# Mutating a nanobody against a carrier domain-containing protein

The nanobody covers a surface where a helix bearing exposed leucine and tryptophan side chains lies beside loops that present a phenylalanine, with polar and charged residues around the edge. This surface belongs to the target, a carrier domain-containing protein. All structures here are computed, and the effects on binding are predicted from them rather than measured.

Target sequence: MHAGPGTPPDRAEVLTMLAAFGQRAAETVPEELGSLELTWLIAEFEQRYGIELDLDDERFGAVRTVDDATALLRAAVLADRAGARP

Starting nanobody: EVQLVESGGGLVQAGGSLRLFCAASGFTLSDYLVAWLRQAPGKRREWVAMINPDGGTKYADSVKDRFTISRDNAKNTVSLQMNSLKPEDTAIYFCAAQNLFLPPSSPESEHWGQGTQVTVSS

A model of the two together, with the target as the first chain:
Amino acid sequence: MHAGPGTPPDRAEVLTMLAAFGQRAAETVPEELGSLELTWLIAEFEQRYGIELDLDDERFGAVRTVDDATALLRAAVLADRAGARP
Amino acid sequence: EVQLVESGGGLVQAGGSLRLFCAASGFTLSDYLVAWLRQAPGKRREWVAMINPDGGTKYADSVKDRFTISRDNAKNTVSLQMNSLKPEDTAIYFCAAQNLFLPPSSPESEHWGQGTQVTVSS
């Protein structure tokens, strides 16, 4: 299994992953995220990118919006590319 | 009083089966996406299976073809049939419900159960 995409996800890609939760149209995904939705997003990201996120409950709870999630996932890809822990 | 309550957990030998139930009281599950998640000791909660209001289902790769999620709106329940159980399936199993037609900040948008233990011995 080779590594997933080398490019950090942009907001549109994050919305596409979130839209798969509940099989929604991407334009209907609200800015605020539920915790079940975030759990789904993390799982999709880990599978697609081959990166394992090591988030504690505090960091998980701090992710409340699509912008928060996008920043988190982008930082994780960039850290992985630099050989750091994401 | 709004509650989402899991049942059906227990101890089972590897290769065995269990059926978990998730029952709602104080609200109606029919408009909710319902998911099962699990958490093993020392690990983050992971997604297992989900069922949409319209009946569409999706499964984590690790349980695909072994687990079946279904809903019974007349009984206001969702169940998870777990077959061919492995020691790796040992975890507390939670059900959660989310109404995607409501804002996430709404108190009715999301409900979580307290979990039921599943232990699979080798």

Numbering runs sequentially along each chain, with no antibody scheme. Each mutant is made from, and compared with, the best design so far, called the template.

## Asn52 to Asp

What does a negative charge do at this CDR2 position? Asp52 scores about level with the template, so Asn stays. A contact with target Gly22 gives way to a hydrogen bond with target Gln23, apparently an even trade.

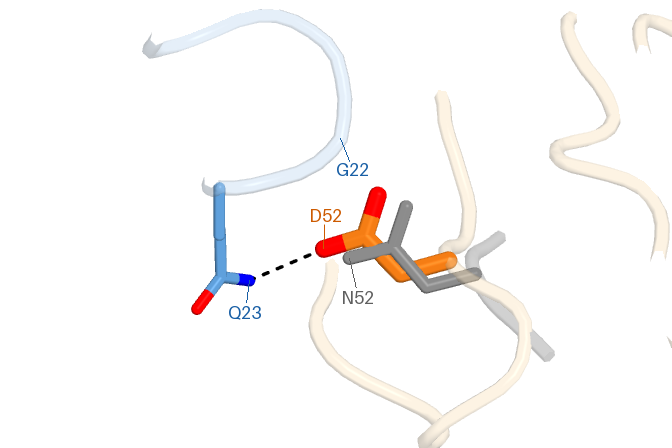
Asn52 to Asp beside target Gly22 and Gln23, with the old side chain gray, the new one orange and target residues blue. In every panel, a dashed line is a polar contact in that particular model; some don't hold up in repeat predictions, and the text doesn't count them.

## Ala35 to Leu and Glu110 to Tyr

How do larger side chains fare in CDR1 and CDR3? Predicted stability hardly changes, and neither mutation is kept. Leu35 adds target Trp40 to alanine's contact with target Leu36, while Tyr110 loses glutamate's hydrogen bond to target Ser35. Gains and losses may cancel.

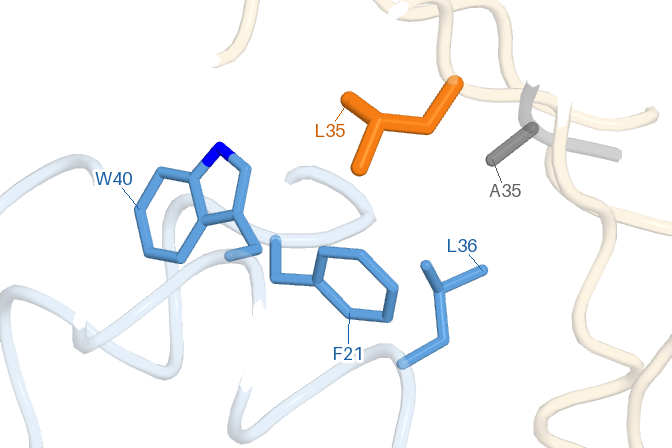
Ala35 to Leu, with target Phe21, Leu36 and Trp40.

## Leu33 to Ile

Does moving the branch of this CDR1 side chain matter? The mutant scores much like the template, which keeps Leu33. Both isomers lie against target Phe21, offering its ring a similar hydrophobic partner.

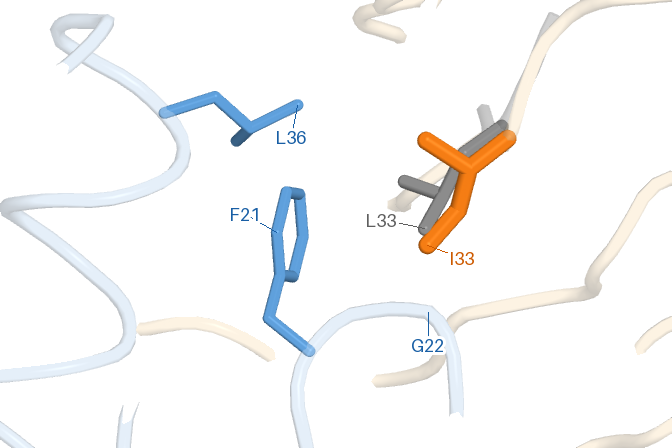
Leu33 to Ile, near target Phe21, Gly22 and Leu36.

## Leu33 to Gly and Leu100 to Met

What follows when one leucine becomes glycine and another becomes methionine? The pair is predicted to destabilize the complex and is dropped. Gly33 has no side chain to cover target Phe21, whereas Met100 in CDR3 retains leucine's contacts with target Phe21 and Arg24. Glycine is the likelier cause, though neither mutation is tested alone.

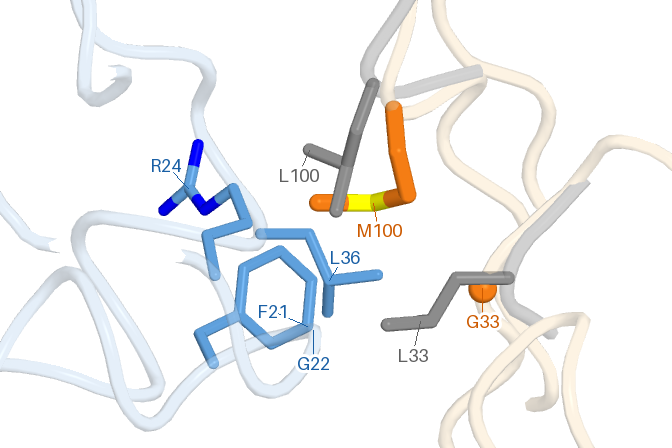
Leu33 to Gly and Leu100 to Met, with target Phe21, Gly22, Arg24 and Leu36.

## Leu100 to Trp

How does a large aromatic side chain do here? Trp100 scores below the template, so leucine remains. Tryptophan still meets target Arg24 but exchanges target Phe21 for Gly22. It may be too bulky to settle against the phenylalanine ring.

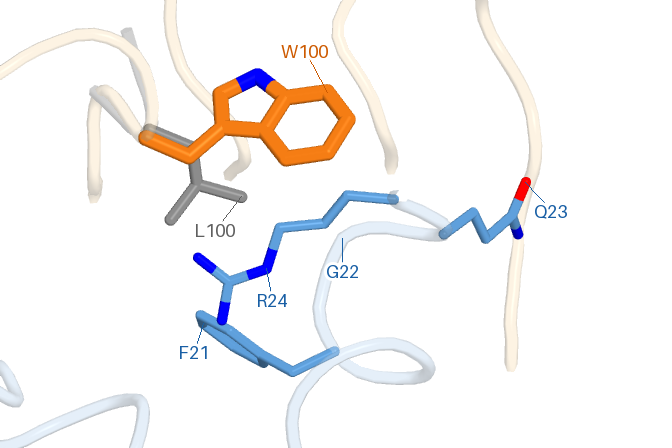
Leu100 to Trp, along the target loop from Phe21 to Arg24.

## Leu33 to Val

What is the effect of a shorter hydrophobic side chain? Val33 is predicted to stabilize the complex and enters the template. It keeps the contact with target Phe21. Meanwhile, binder Gln98 gains contacts with target Phe21 and Leu36, and binder Asn52 gains a hydrogen bond to the backbone of target Gly22. The smaller residue may let its neighbours approach more closely.

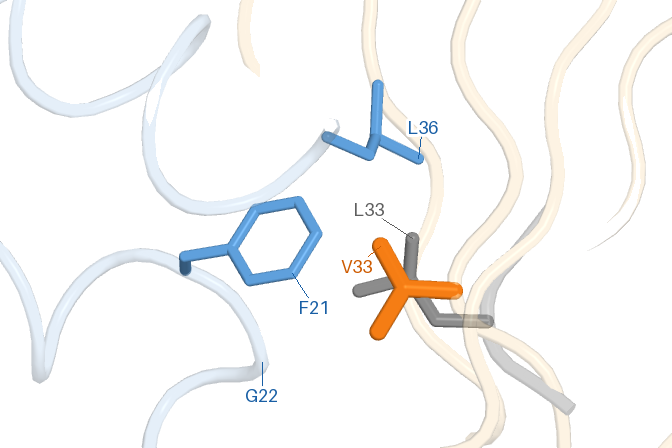
Leu33 to Val, with target Phe21, Gly22 and Leu36.

## Ala35 to Trp and Pro104 to Lys

What comes of combining a big ring with a positive charge? This mutant scores far below the template and is discarded. Trp35 reaches target Phe21 and Trp40 as well as Leu36, and Lys104 adds a salt bridge to target Glu37. However, binder Met50 leaves target Phe21, and binder Gln98 and Glu110 lose hydrogen bonds to the target backbone. Crowding by tryptophan or the loss of proline's rigidity could be responsible.

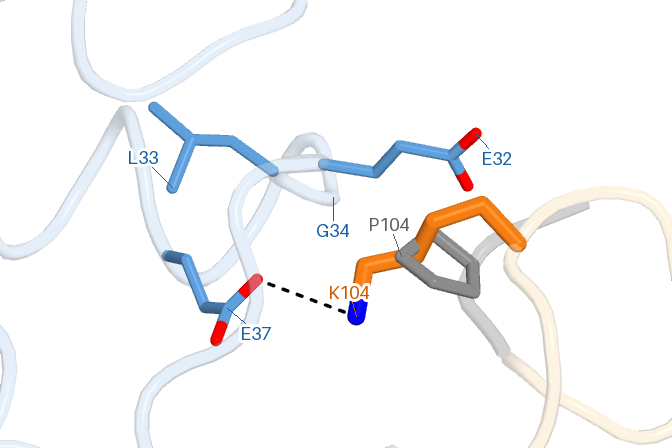
Pro104 to Lys, with target Glu32, Leu33, Gly34 and Glu37.

## Asn52 to Gln

Does the length of this amide side chain matter? Gln52 is predicted to destabilize the complex, so the template keeps Asn. Both bond to the backbone of target Gly22, but glutamine replaces the hydrogen bond to target Gln23 with one to the backbone of target Ala20. Its extra flexibility may make it costlier to hold in place.

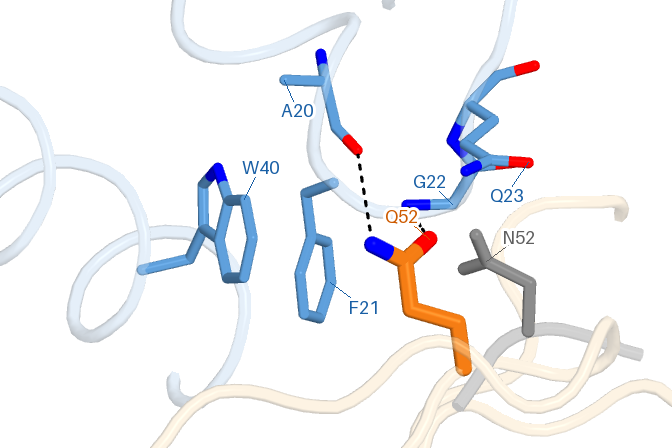
Asn52 to Gln, with target Ala20 through Gln23 and Trp40.

## Leu100 to Tyr

How does a ring with a hydroxyl group compare with leucine? Tyr100 scores below the template and is not kept. It forms a hydrogen bond to the backbone of target Gly22 and stays against target Arg24 but, like tryptophan, loses target Phe21. The polar contact seems a poor substitute for hydrophobic packing.

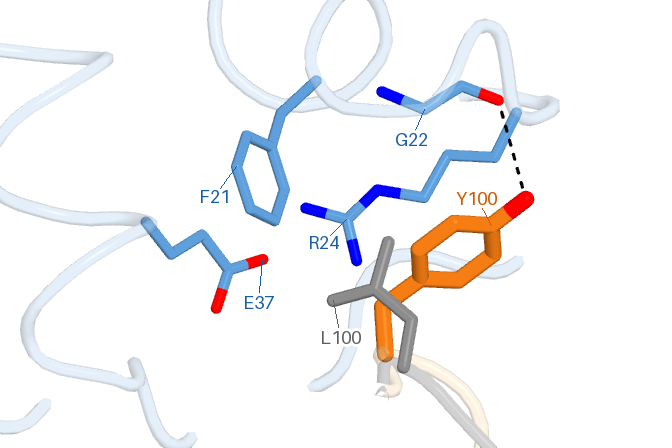
Leu100 to Tyr, with target Phe21, Gly22, Arg24 and Glu37.

## Ala97 to Phe

What happens when this CDR3 alanine acquires a ring? The mutation is predicted to destabilize the complex, and alanine stays. Either residue only grazes target Leu36, so the contacts do not explain the result.

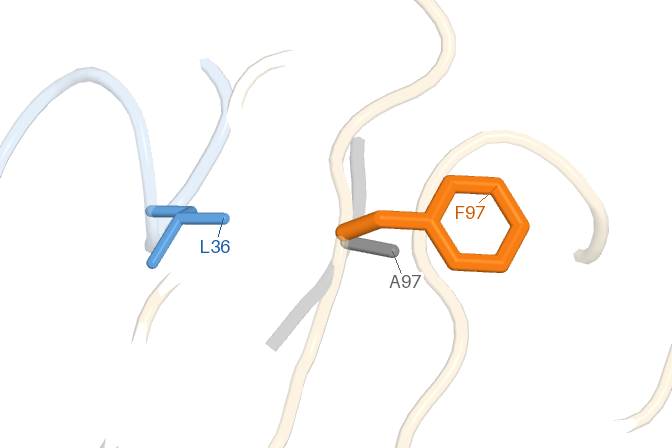
Ala97 to Phe, with target Leu36.

## Ala96 to Val and Glu110 to Leu

How does a more hydrophobic CDR3 fare? The mutant scores far below the template and is set aside. Val96 still touches target Leu36, but Leu110 cannot make glutamate's hydrogen bonds to target Ser35 and the backbone of target Ser35 and Leu36. Binder Trp112 also loses target Leu36. Both the missing bonds and the added bulk at position 96 may contribute.

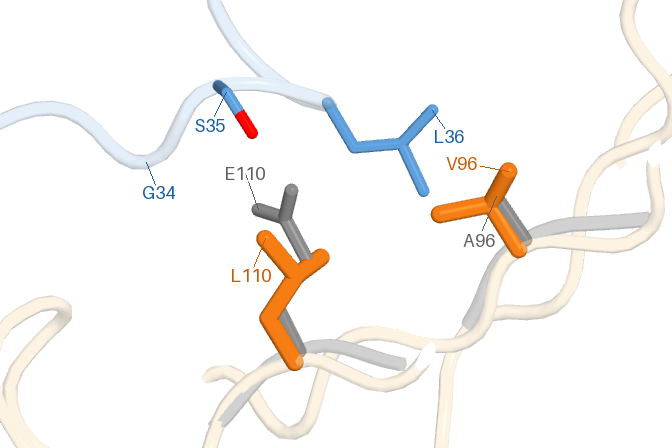
Ala96 to Val and Glu110 to Leu, with target Gly34, Ser35 and Leu36.

## Asp54 to Asn and Leu100 to Val

What results from removing a CDR2 charge while shortening a CDR3 side chain? The pair scores above the template, and both mutations carry forward. Val100 preserves the contacts with target Phe21 and Arg24, while Asn54, like aspartate, only brushes target Gln23. Binder Asn52 trades its hydrogen bond to target Gln23 for one to the backbone of target Ala20. A more compact fit or the altered charge might help, but the two cannot be separated.

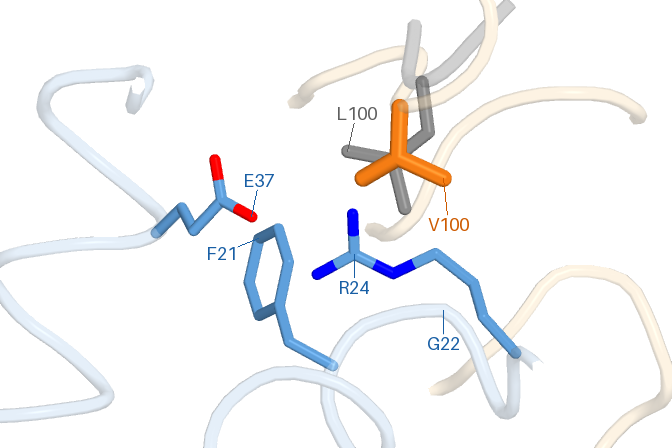
Leu100 to Val, with target Phe21, Gly22, Arg24 and Glu37.

## Val100 to Ile and Pro104 to Thr

What do isoleucine and threonine do together in CDR3? They leave predicted stability about where it is, and the template stands. Ile100 adds target Gly22 to valine's contacts, while Thr104 keeps target Glu32 and Leu33 but loses Gly34. These small changes may offset each other.

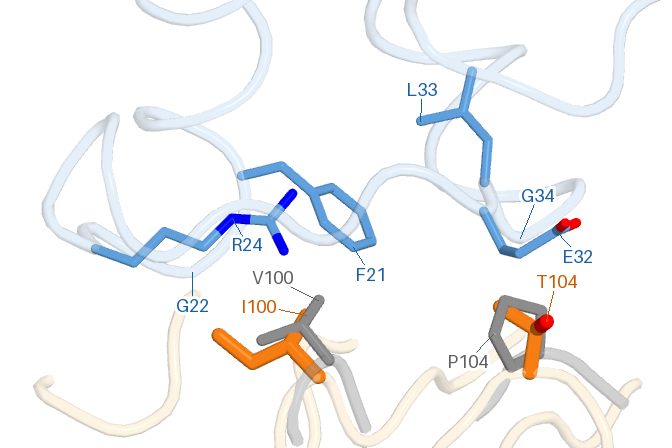
Val100 to Ile and Pro104 to Thr, with target Phe21, Gly22, Arg24 and Glu32 through Gly34.

## Lys58 to Thr

How does a short, neutral side chain compare with this CDR2 lysine? Thr58 is predicted to stabilize the complex and joins the template. It stays against target Trp40, although lysine's salt bridge to target Glu44 disappears, as does a hydrogen bond from binder Glu110 to target Ser35. The contacts alone do not explain the gain. Perhaps threonine meets the ring with less flexibility to give up.

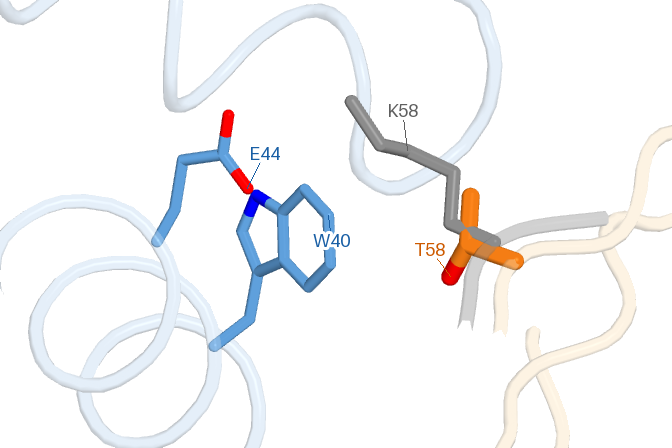
Lys58 to Thr, with target Trp40 and Glu44.

## Ala96 to Met and Glu110 to Ile

What do methionine and isoleucine bring to these positions? The prediction is a strongly destabilized complex, so neither is kept. Met96 maintains contact with target Leu36, but Ile110 rests against target Gly34, without glutamate's bonds to the backbone of target Ser35 and Leu36. Binder Trp112 again loses target Leu36. This resembles the valine and leucine pair, and either mutation could contribute.

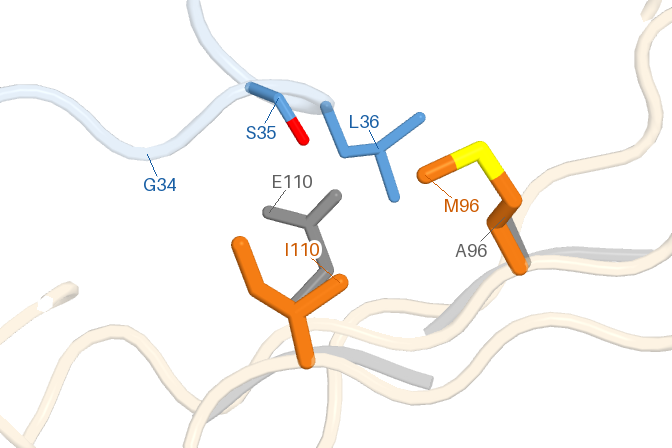
Ala96 to Met and Glu110 to Ile, with target Gly34, Ser35 and Leu36.

## Val33 to Ile

What difference does one extra carbon make in CDR1? Ile33 scores far below the template, so valine stays. Isoleucine keeps target Phe21 and also reaches target Gly22, whose backbone loses its hydrogen bond with binder Asn52. Binder Glu110 regains a bond to target Ser35, evidently without compensating. Since isoleucine earlier matches leucine, both may be a little too large here, though the contacts only partly explain so steep a drop.

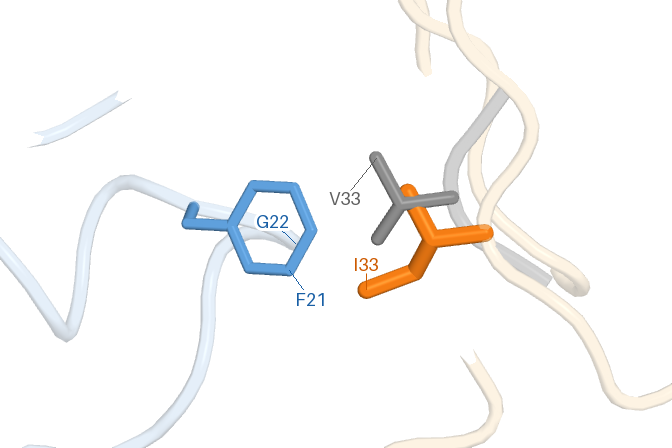
Val33 to Ile, with target Phe21 and Gly22.

## The resulting design

The best design combines Leu33 to Val, Asp54 to Asn, Lys58 to Thr and Leu100 to Val. It scores far above the starting nanobody, and its interface is predicted with confidence.

Final nanobody: EVQLVESGGGLVQAGGSLRLFCAASGFTLSDYVVAWLRQAPGKRREWVAMINPNGGTTYADSVKDRFTISRDNAKNTVSLQMNSLKPEDTAIYFCAAQNVFLPPSSPESEHWGQGTQVTVSS

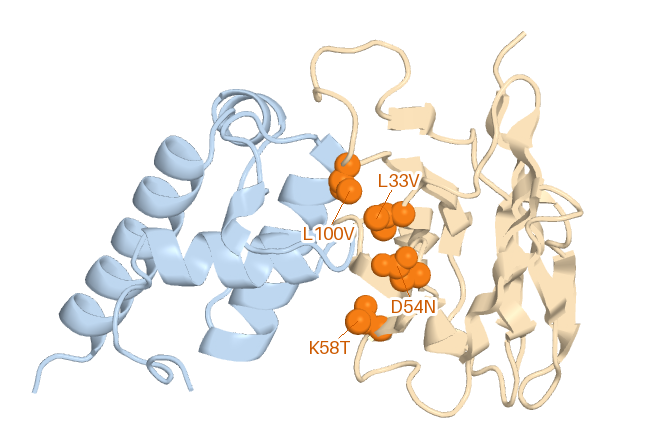
The whole final complex, with the target pale blue, the binder pale orange and the mutated side chains as orange spheres.

## What this target wants from a binder

The predictions favor compact aliphatic side chains around target Phe21. Valine does best among those tried at binder position 33. At position 100, valine, leucine and isoleucine all appear workable, while tryptophan and tyrosine are best avoided. Binder Asn52 bonds to the neighbouring target loop, and aspartate is tolerated in its place where the longer glutamine is disfavored.

On the helix, target Leu36 is surrounded by binder Ala35, Ala96, Gln98 and Trp112, and target Trp40 by binder Trp47, Met50 and Thr58. Binder Glu110 bonds to the backbone at the start of that helix, a natural site for a carboxylate. Replacing it with an aliphatic residue while enlarging Ala96 is strongly disfavored, although the level result for Tyr110 with Leu35 suggests glutamate is not indispensable. Combining Trp35 with Lys104 is also strongly disfavored.

At the edges, binder Pro104 lies along the target loop from Glu32 to Gly34, and binder Arg44 pairs with target Glu46. Salt bridges are no guarantee, however, since threonine scores above the bridging lysine at binder position 58. Overall, the predictions favor modestly sized side chains that cover the hydrophobic patch and preserve hydrogen bonds to the target backbone.